# Interface mutations in a minibinder against the phage tail tube protein GTA-gp10

The target is the phage tail tube protein GTA-gp10 from Kordiimonas sediminis.

Target sequence: MAIPLLGEKTLPWSDGALTLRLSIGTMMELEDHMNMGLMTALQTRFADMTIRDLVMLLLAMTGRDFRDPQLIRNVAAELPRNDIAQTMLAVAECLQANLAPQLTPLTQGDDSAAQP

Starting minibinder sequence: MRRSLRDYVEWFRREFRRRRRENPGKSPSDIFLEVFEEVKRRKREEDNEDFSIREQIRLLAIGAILAVLAA

Predicted structure:
């Protein structure tokens, strides 16, 4: 039995599935593009996430050029045909899985009152 | 008067937190999806309209980031 790679998430997408990853190299490319750190983006830019931000993350997490206009148009056109809530959840889980070692939240234990 | 998106976000957060406490063995992902469906139903009841796709992304981003990442 193969052990799944840490931080990968499978997202049902159209007729198949997307494998979402977030390597350090991809994180650096995103930070260069946004001109801000990824942790900062989580607290500011992504708290008011646009459609383009979601498309950018999906392209980046699938190893695609998130600056390519054709890829942006294709993914944006596919969004309404897919489950937006599950998509957002998979993206958030991919972020958590790859950023959690750099986060040391005290709320990860026995949590009967999750911090919002 | 129609409710603001901020009102629906606040309700989403309160309901998600409540269900998490009342159902500690239930997947946070399942609770998240269930609460989102409830928020959509309330939008139709209160405002007689659906969320636009932009509103859905903003609502889901705030809820998912706060619930999953504990940011």
């Amino acid at each position: 039995m193969a052990i799944p790679l840490l931080g990968e998430k499978t997202l049902p997408w159209s007729d198949g599935a997307l494998t979402l990853r977030l390597s350090i190299g991809t994180m650096m490319e995103l930070e260069d593009h946004m001109n801000m750190g990824l942790m900062t983006a989580l607290q500011t830019r992504f708290a008011d996430m646009t459609i383009r931000d979601l498309v950018m993350l999906l392209l980046a997490m699938t190893g695609r050029d998130f600056r390519d206009p054709q890829l942006i148009r294709n993914v944006a056109a596919e969004l309404p045909r897919n489950d937006i809530a599950q998509t957002m959840l998979a993206v958030a889980e991919c972020l958590q899985a790859n950023l959690a070692p750099q986060l040391t939240p005290l709320t990860q234990g026995d949590d009967s009152a999750a911090q919002p | 008067m129609r409710r603001s998106l901020r009102d629906y976000v606040e309700w989403f957060r309160r309901e998600f937190r409540r269900r998490r406490r009342e159902n500690p063995g239930k997947s946070p992902s399942d609770i998240f999806l269930e609460v989102f469906e409830e928020v959509k139903r309330r939008k139709r009841e209160e405002d007689n309209e659906d969320f636009s796709i932009r509103e859905q992304i903003r609502l889901l981003a705030i809820g998912a980031i706060l619930a999953v990442l504990a940011a």

All structures here are computed, and every effect on binding is inferred from those models rather than measured.

## The third helix and the surface around target Ile51

The first mutant, p.Ile53Glu, is predicted to bind less well than the starting design, which remains the baseline. Ile53, in the binder's third helix, packs against target Pro80 and Ile84. With glutamate there, the model finds no reliable binding pose, so the new contacts cannot be described. A charged group may be a poor substitute for this nonpolar contact in the starting design.

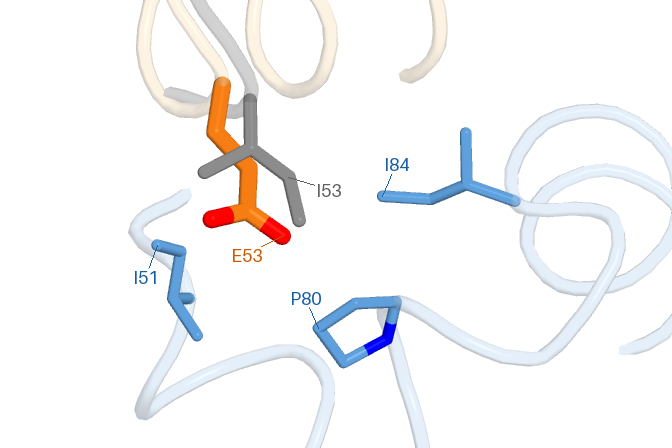
The p.Ile53Glu site beside target Ile51, Pro80 and Ile84, with the old side chain in gray, the new one in orange and target residues in blue. Here and below, any dashes link polar atoms that lie close in one sampled model; a bond that most other predictions lack is treated as absent in the text.

With p.Arg54Met, predicted binding goes down. Both arginine and methionine rest against target Ile51, but in the mutant the binder's Ile57 loses its contact with target Leu54. That change, or the loss of a positive charge, may contribute, although the contacts do not settle the cause.

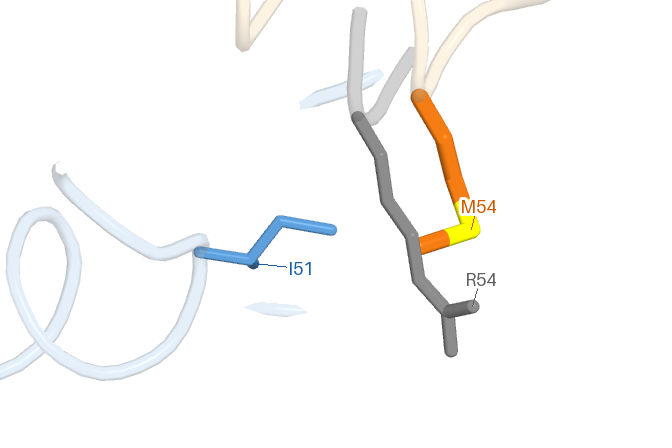
The p.Arg54Met site beside target Ile51.

Computed binding after p.Leu66Tyr is on par with that of the baseline, which stays unchanged. Neither residue at this third-helix position makes a consistent contact with the target, which probably explains why an aromatic ring is tolerated. Binder Ser29 stops packing against target Leu89, at no evident cost.

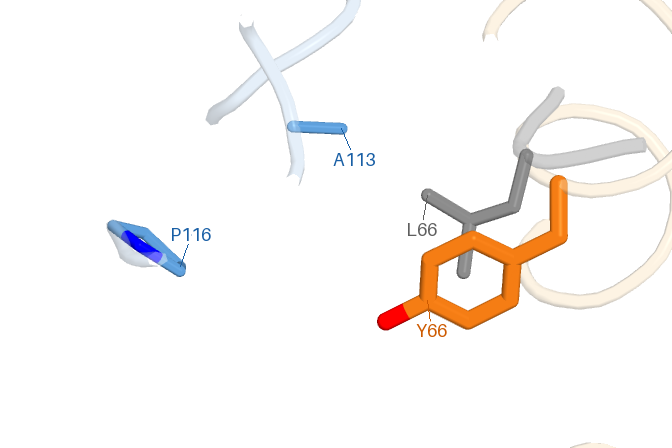
The p.Leu66Tyr site with target Ala113 and Pro116.

The p.Ile57Val mutant looks like a large improvement in the predictions and becomes the baseline. Ile57 lies against target Met49, Ile51, Leu54 and Met88. Valine, shorter by one carbon, retains only Met49 as a firm partner, while binder Ile53 gains a contact with target Ile51. A plausible reading is that isoleucine crowds this hydrophobic site and that valine lets the helix settle more comfortably.

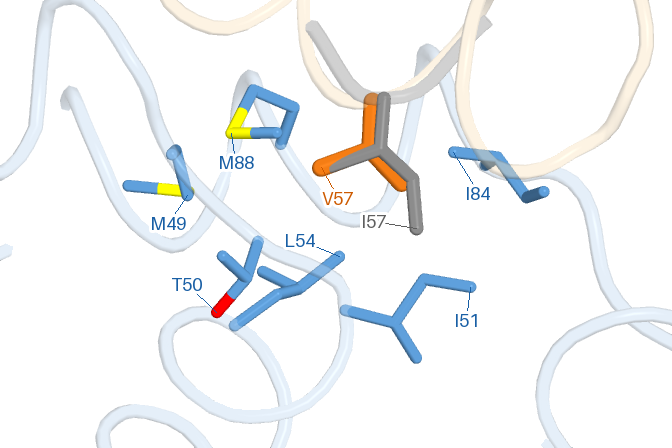
The p.Ile57Val site among target Met49, Thr50, Ile51, Leu54, Ile84 and Met88.

## Along the third helix to the binder's C terminus

When evaluated in the model, p.Ala71Ser hurts binding. The binder's last residue lies in a loop and only grazes target Gln96, whether it is alanine or serine. The contacts offer no explanation for the decline, and alanine stays.

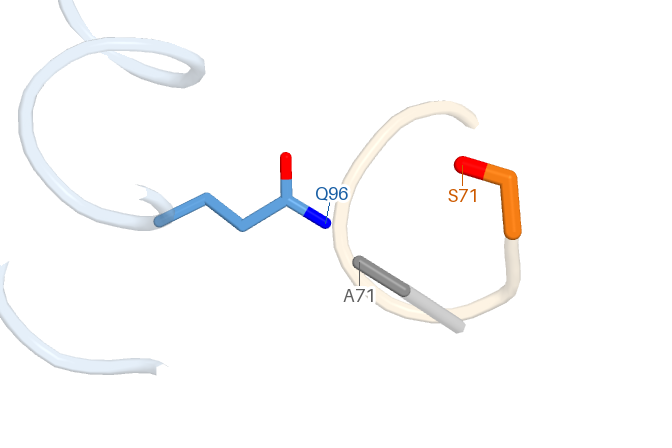
The p.Ala71Ser site beside target Gln96.

Predicted binding falls sharply with p.Val57Met. Valine packs against target Met49, whereas the methionine mutant has no dependable pose. Methionine is also hydrophobic, so its longer, unbranched shape is the likelier problem, in keeping with a site that has little spare room.

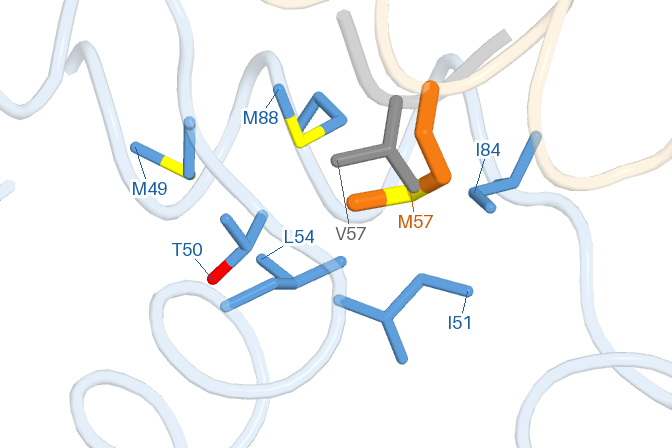
The p.Val57Met site among target Met49, Thr50, Ile51, Leu54, Ile84 and Met88.

After p.Arg58Gln, modelled binding is worse than that of the baseline. Binder Arg58 forms a salt bridge with Asp48, in a loop of the target. Glutamine still reaches the aspartate, but offers only a neutral hydrogen bond. The result suggests that the pairing of opposite charges matters here, and arginine is retained.

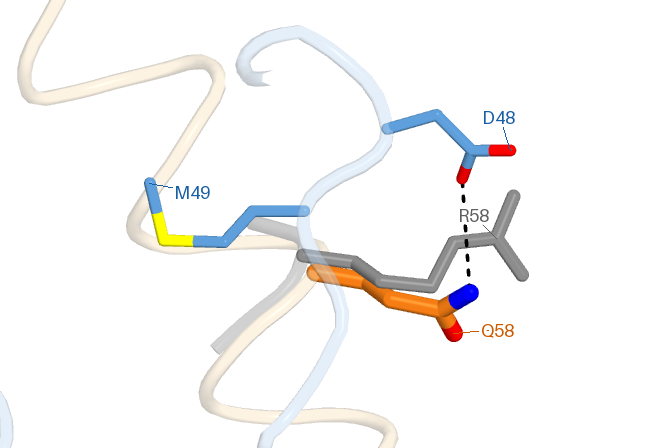
The p.Arg58Gln site beside target Asp48 and Met49.

The p.Val68Met mutant appears neutral in the predictions and is not carried forward. Val68, near the end of the third helix, packs against target Ala92 and Gln96. Methionine keeps these partners, extends to target Leu42 and Leu95, and adds a hydrogen bond to Gln96 involving the backbone. The site evidently has room, but the cost of ordering a flexible side chain may offset the wider contact.

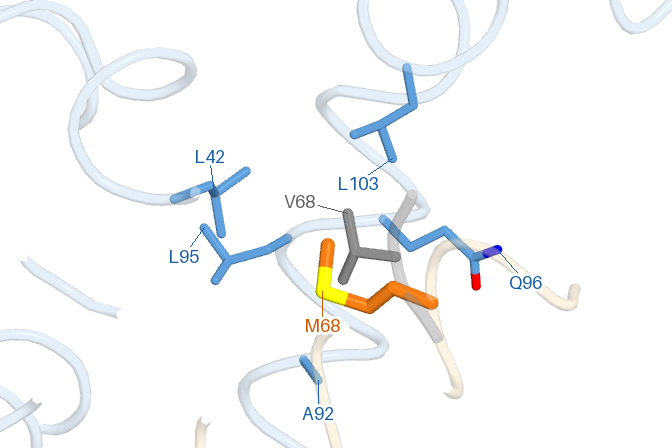
The p.Val68Met site among target Leu42, Ala92, Leu95 and Gln96.

In the model, p.Val57Leu hurts binding severely. Leucine gives up valine's contact with target Met49 and lies against target Thr50 and Ile51 instead. It branches farther from the backbone than valine does, and its bulk probably falls where the target cannot readily accommodate it.

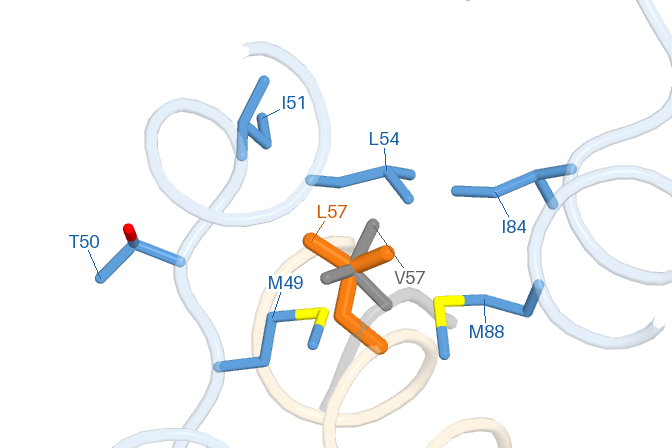
The p.Val57Leu site among target Met49, Thr50, Ile51, Leu54, Ile84 and Met88.

With p.Ala61Gly + p.Val68Ile + p.Leu69Phe + p.Ala71Ser, predicted binding goes down, and none of the mutations is kept. Glycine reduces the packing of Ala61 against target Met49 and Met88 to a light touch. Ile68 keeps valine's partners, target Ala92 and Gln96, and Phe69 reaches target Leu42 where leucine had no regular contact. Ser71 loses alanine's faint contact with target Gln96. Elsewhere, binder Leu33 parts from target Gln86, and binder Ile53 from target Ile84. The serine is unfavorable on its own and may contribute, but the effects of the other mutations cannot be separated.

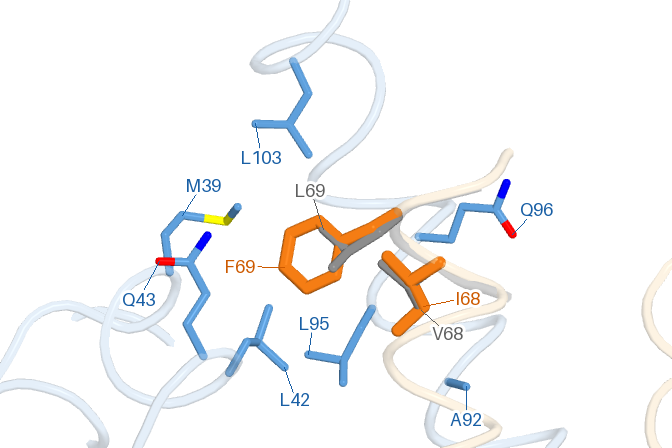
The p.Val68Ile and p.Leu69Phe sites near target Leu42, Ala92, Leu95 and Gln96.

## The target helix from Ile84 to Gln96

Computed binding after p.Phe36Met is far worse than that of the baseline. Phe36, in the binder's second helix, packs against target Ala85, while methionine makes no lasting contact with the target. Alanine's small side chain leaves space that a broad, rigid ring can cover and a slender chain apparently does not. The ring may also help to brace the binder's own helices.

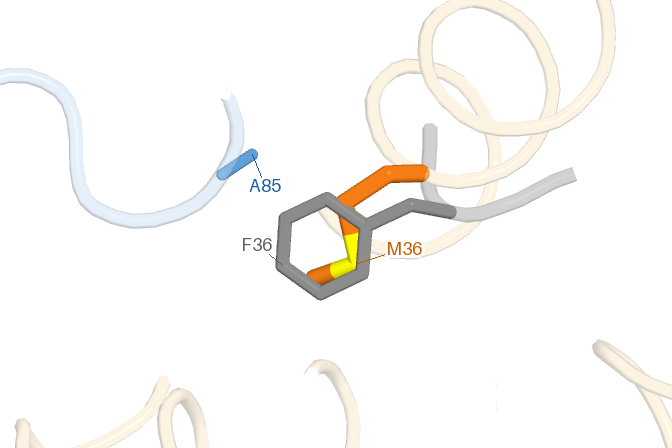
The p.Phe36Met site beside target Ala85.

The p.Ala64Ser mutant looks like a large step backward in the model. Ala64, in the third helix, brushes target Met88 and Ala92. Serine has no stable contact, and the binder shifts its pose. Binder Ile65 now meets target Met88 and Ala92, and Leu66 meets target Leu42. Meanwhile, binder Ile53 leaves target Ile84, and Val68 leaves target Ala92 and Gln96. A hydroxyl facing this nonpolar surface would have to shed water with little compensation, which may drive the rearrangement.

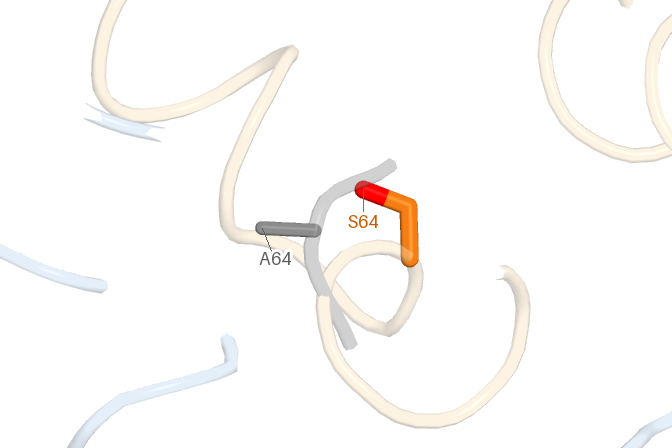
The p.Ala64Ser site, with the baseline binder superimposed on the mutant's pose.

Evaluated together, p.Val9Gln + p.Ala61Gly + p.Ala64Leu + p.Ile65Val help predicted binding, and all are carried into the new baseline. Where Ala64 made only glancing contact, leucine packs against target Met88, Val91, Ala92 and Leu95. Val65 keeps isoleucine's contact with target Phe46 and adds target Leu42 and Ala47. Gly61 lightly touches target Phe46, Met49 and Met88, in place of alanine's firmer packing on the methionines. In the first helix, Gln9 grazes target Ala47, where valine had no consistent partner.

Neighboring contacts adjust as well. Binder Phe32 gains target Met88, Gln56 gains target Ile84 and Val57 gains target Thr50, while Ile53 loses target Ile51. Leucine filling a hydrophobic patch, with smaller neighbors allowing a closer approach, is a reasonable interpretation, but no single mutation can be credited.

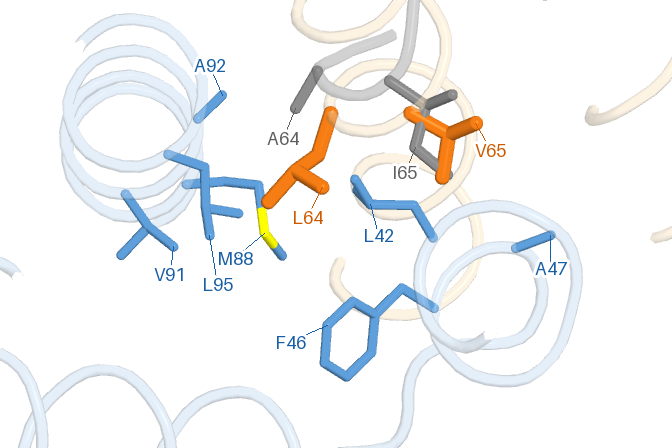
The p.Ala64Leu and p.Ile65Val sites among target Leu42, Phe46, Ala47, Met88, Val91, Ala92 and Leu95.

## The ends and middle of the binder's contact surface

With p.Ala71His, predicted binding stays level, and the baseline is retained. In this background, Ala71 packs against target Gln96 and makes a backbone-mediated hydrogen bond with target Thr104. Histidine keeps only a marginal contact with Gln96, which suggests that these terminal interactions contribute little.

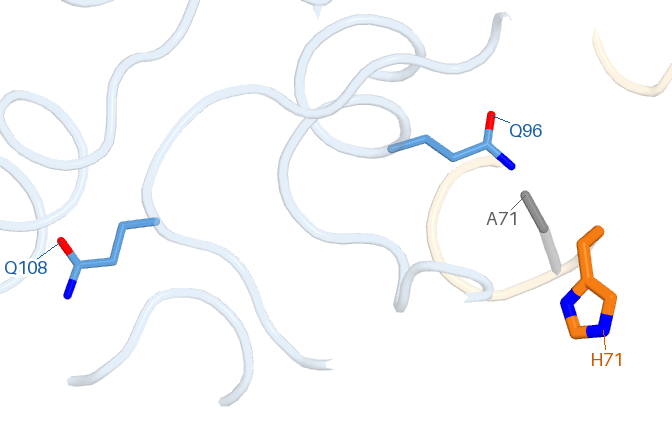
The p.Ala71His site with target Gln96 and Gln108.

Modelled binding after p.Val57Leu, now made in the updated design, is far below that of the baseline. Valine here contacts target Met49, Thr50, Ile51 and Ile84. Leucine loses Thr50 and reaches target Leu54 and Met88, but binder Phe32 separates from target Met88, and Ile53 from target Ile84. The larger side chain seems to gain its contacts at the expense of the surrounding fit.

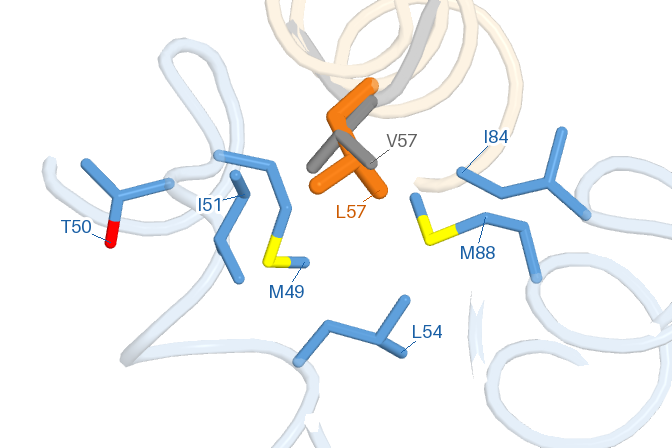
The p.Val57Leu site among target Met49, Thr50, Ile51, Leu54, Ile84 and Met88.

The p.Ala67Val mutant looks like an improvement in the predictions and becomes the baseline. Ala67, late in the third helix, makes no regular contact with the target, whereas valine reaches target Ala92. Its added methyl groups probably close a small gap beside the patch already covered by binder Leu64 and Val68.

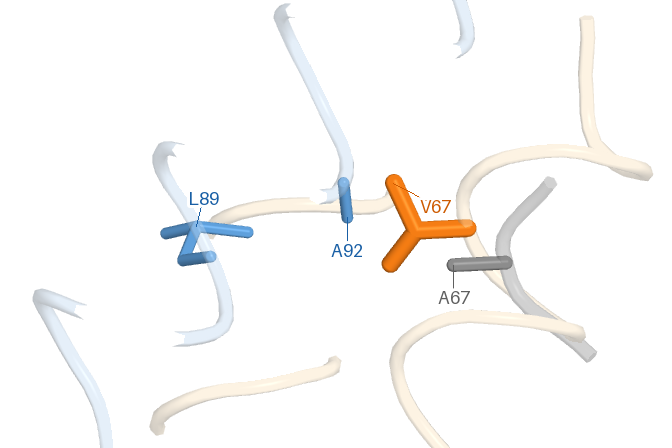
The p.Ala67Val site beside target Leu89 and Ala92.

Evaluated against this baseline, p.Ile53Glu neither helps nor hurts predicted binding, and isoleucine stays. Ile53 packs against target Ile84, while glutamate lies against target Ile51 and Pro80. Binder Arg54 gains a contact with target Ile51, and Gln56 loses its contact with target Ile84. The same mutation is unfavorable in the starting design, so the remodelled interface may depend less on a hydrophobic residue at this position.

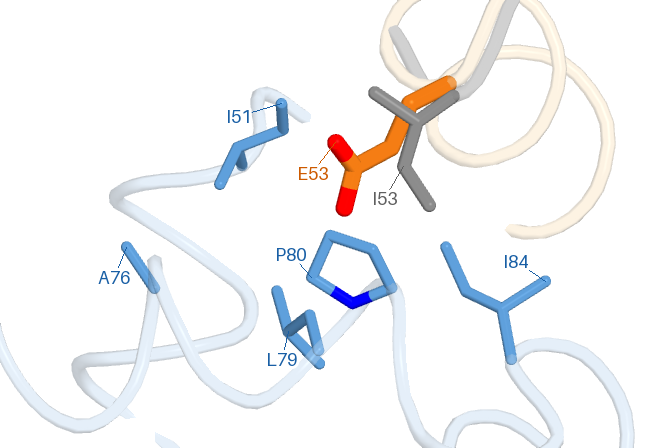
The p.Ile53Glu site near target Ile51, Pro80 and Ile84.

## The resulting design and the target's preferences

The best design carries p.Val9Gln + p.Ile57Val + p.Ala61Gly + p.Ala64Leu + p.Ile65Val + p.Ala67Val. It is predicted to bind far better than the starting design, and its interface is modelled with confidence.

Final minibinder sequence: MRRSLRDYQEWFRREFRRRRRENPGKSPSDIFLEVFEEVKRRKREEDNEDFSIREQVRLLGIGLVLVVLAA

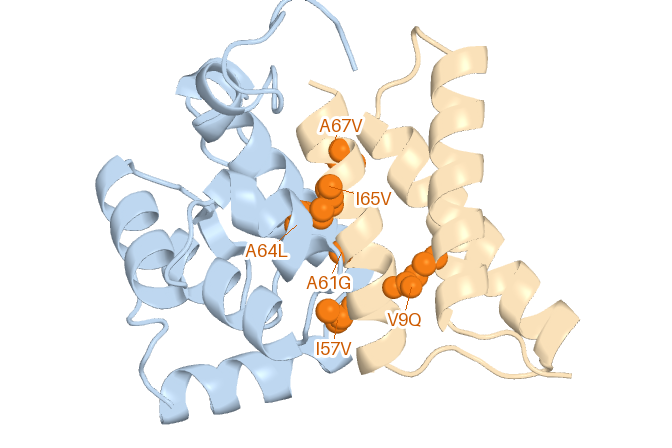
The final complex, with the target in pale blue, the binder in pale orange and side chains that differ from the start as orange spheres.

The predictions favor a largely hydrophobic binder face whose side chains are closely matched to the available space. On the third helix, position 57 is best served by a compact valine against target Met49, Thr50, Ile51 and Ile84, with Leu60 alongside on target Ile84, Ala85 and Met88. Leucine at 64 fits the target surface from Met88 to Leu95, and valine at 65 meets target Leu42, Phe46 and Ala47, although both are supported only as part of a combination. Valine at 67 is favored against target Ala92, and position 68 accepts valine or methionine.

On the second helix, the models favor an aromatic ring at 36 over target Ala85, with Phe32 and Leu33 covering the adjacent surface around target Leu89. Among the polar contacts, a positive charge at binder position 58 is preferred opposite target Asp48, and binder Ser29 retains its hydrogen bond to target Glu93.

The predictions argue most strongly against side chains larger than valine at binder position 57, serine at 64 and methionine at 36. They also disfavor methionine at 54, glutamine at 58 and serine at 71, while tolerance of glutamate at 53 depends on the rest of the design. Additional contacts are not in themselves expected to strengthen binding, and appear useful where they fill open space without displacing their neighbors.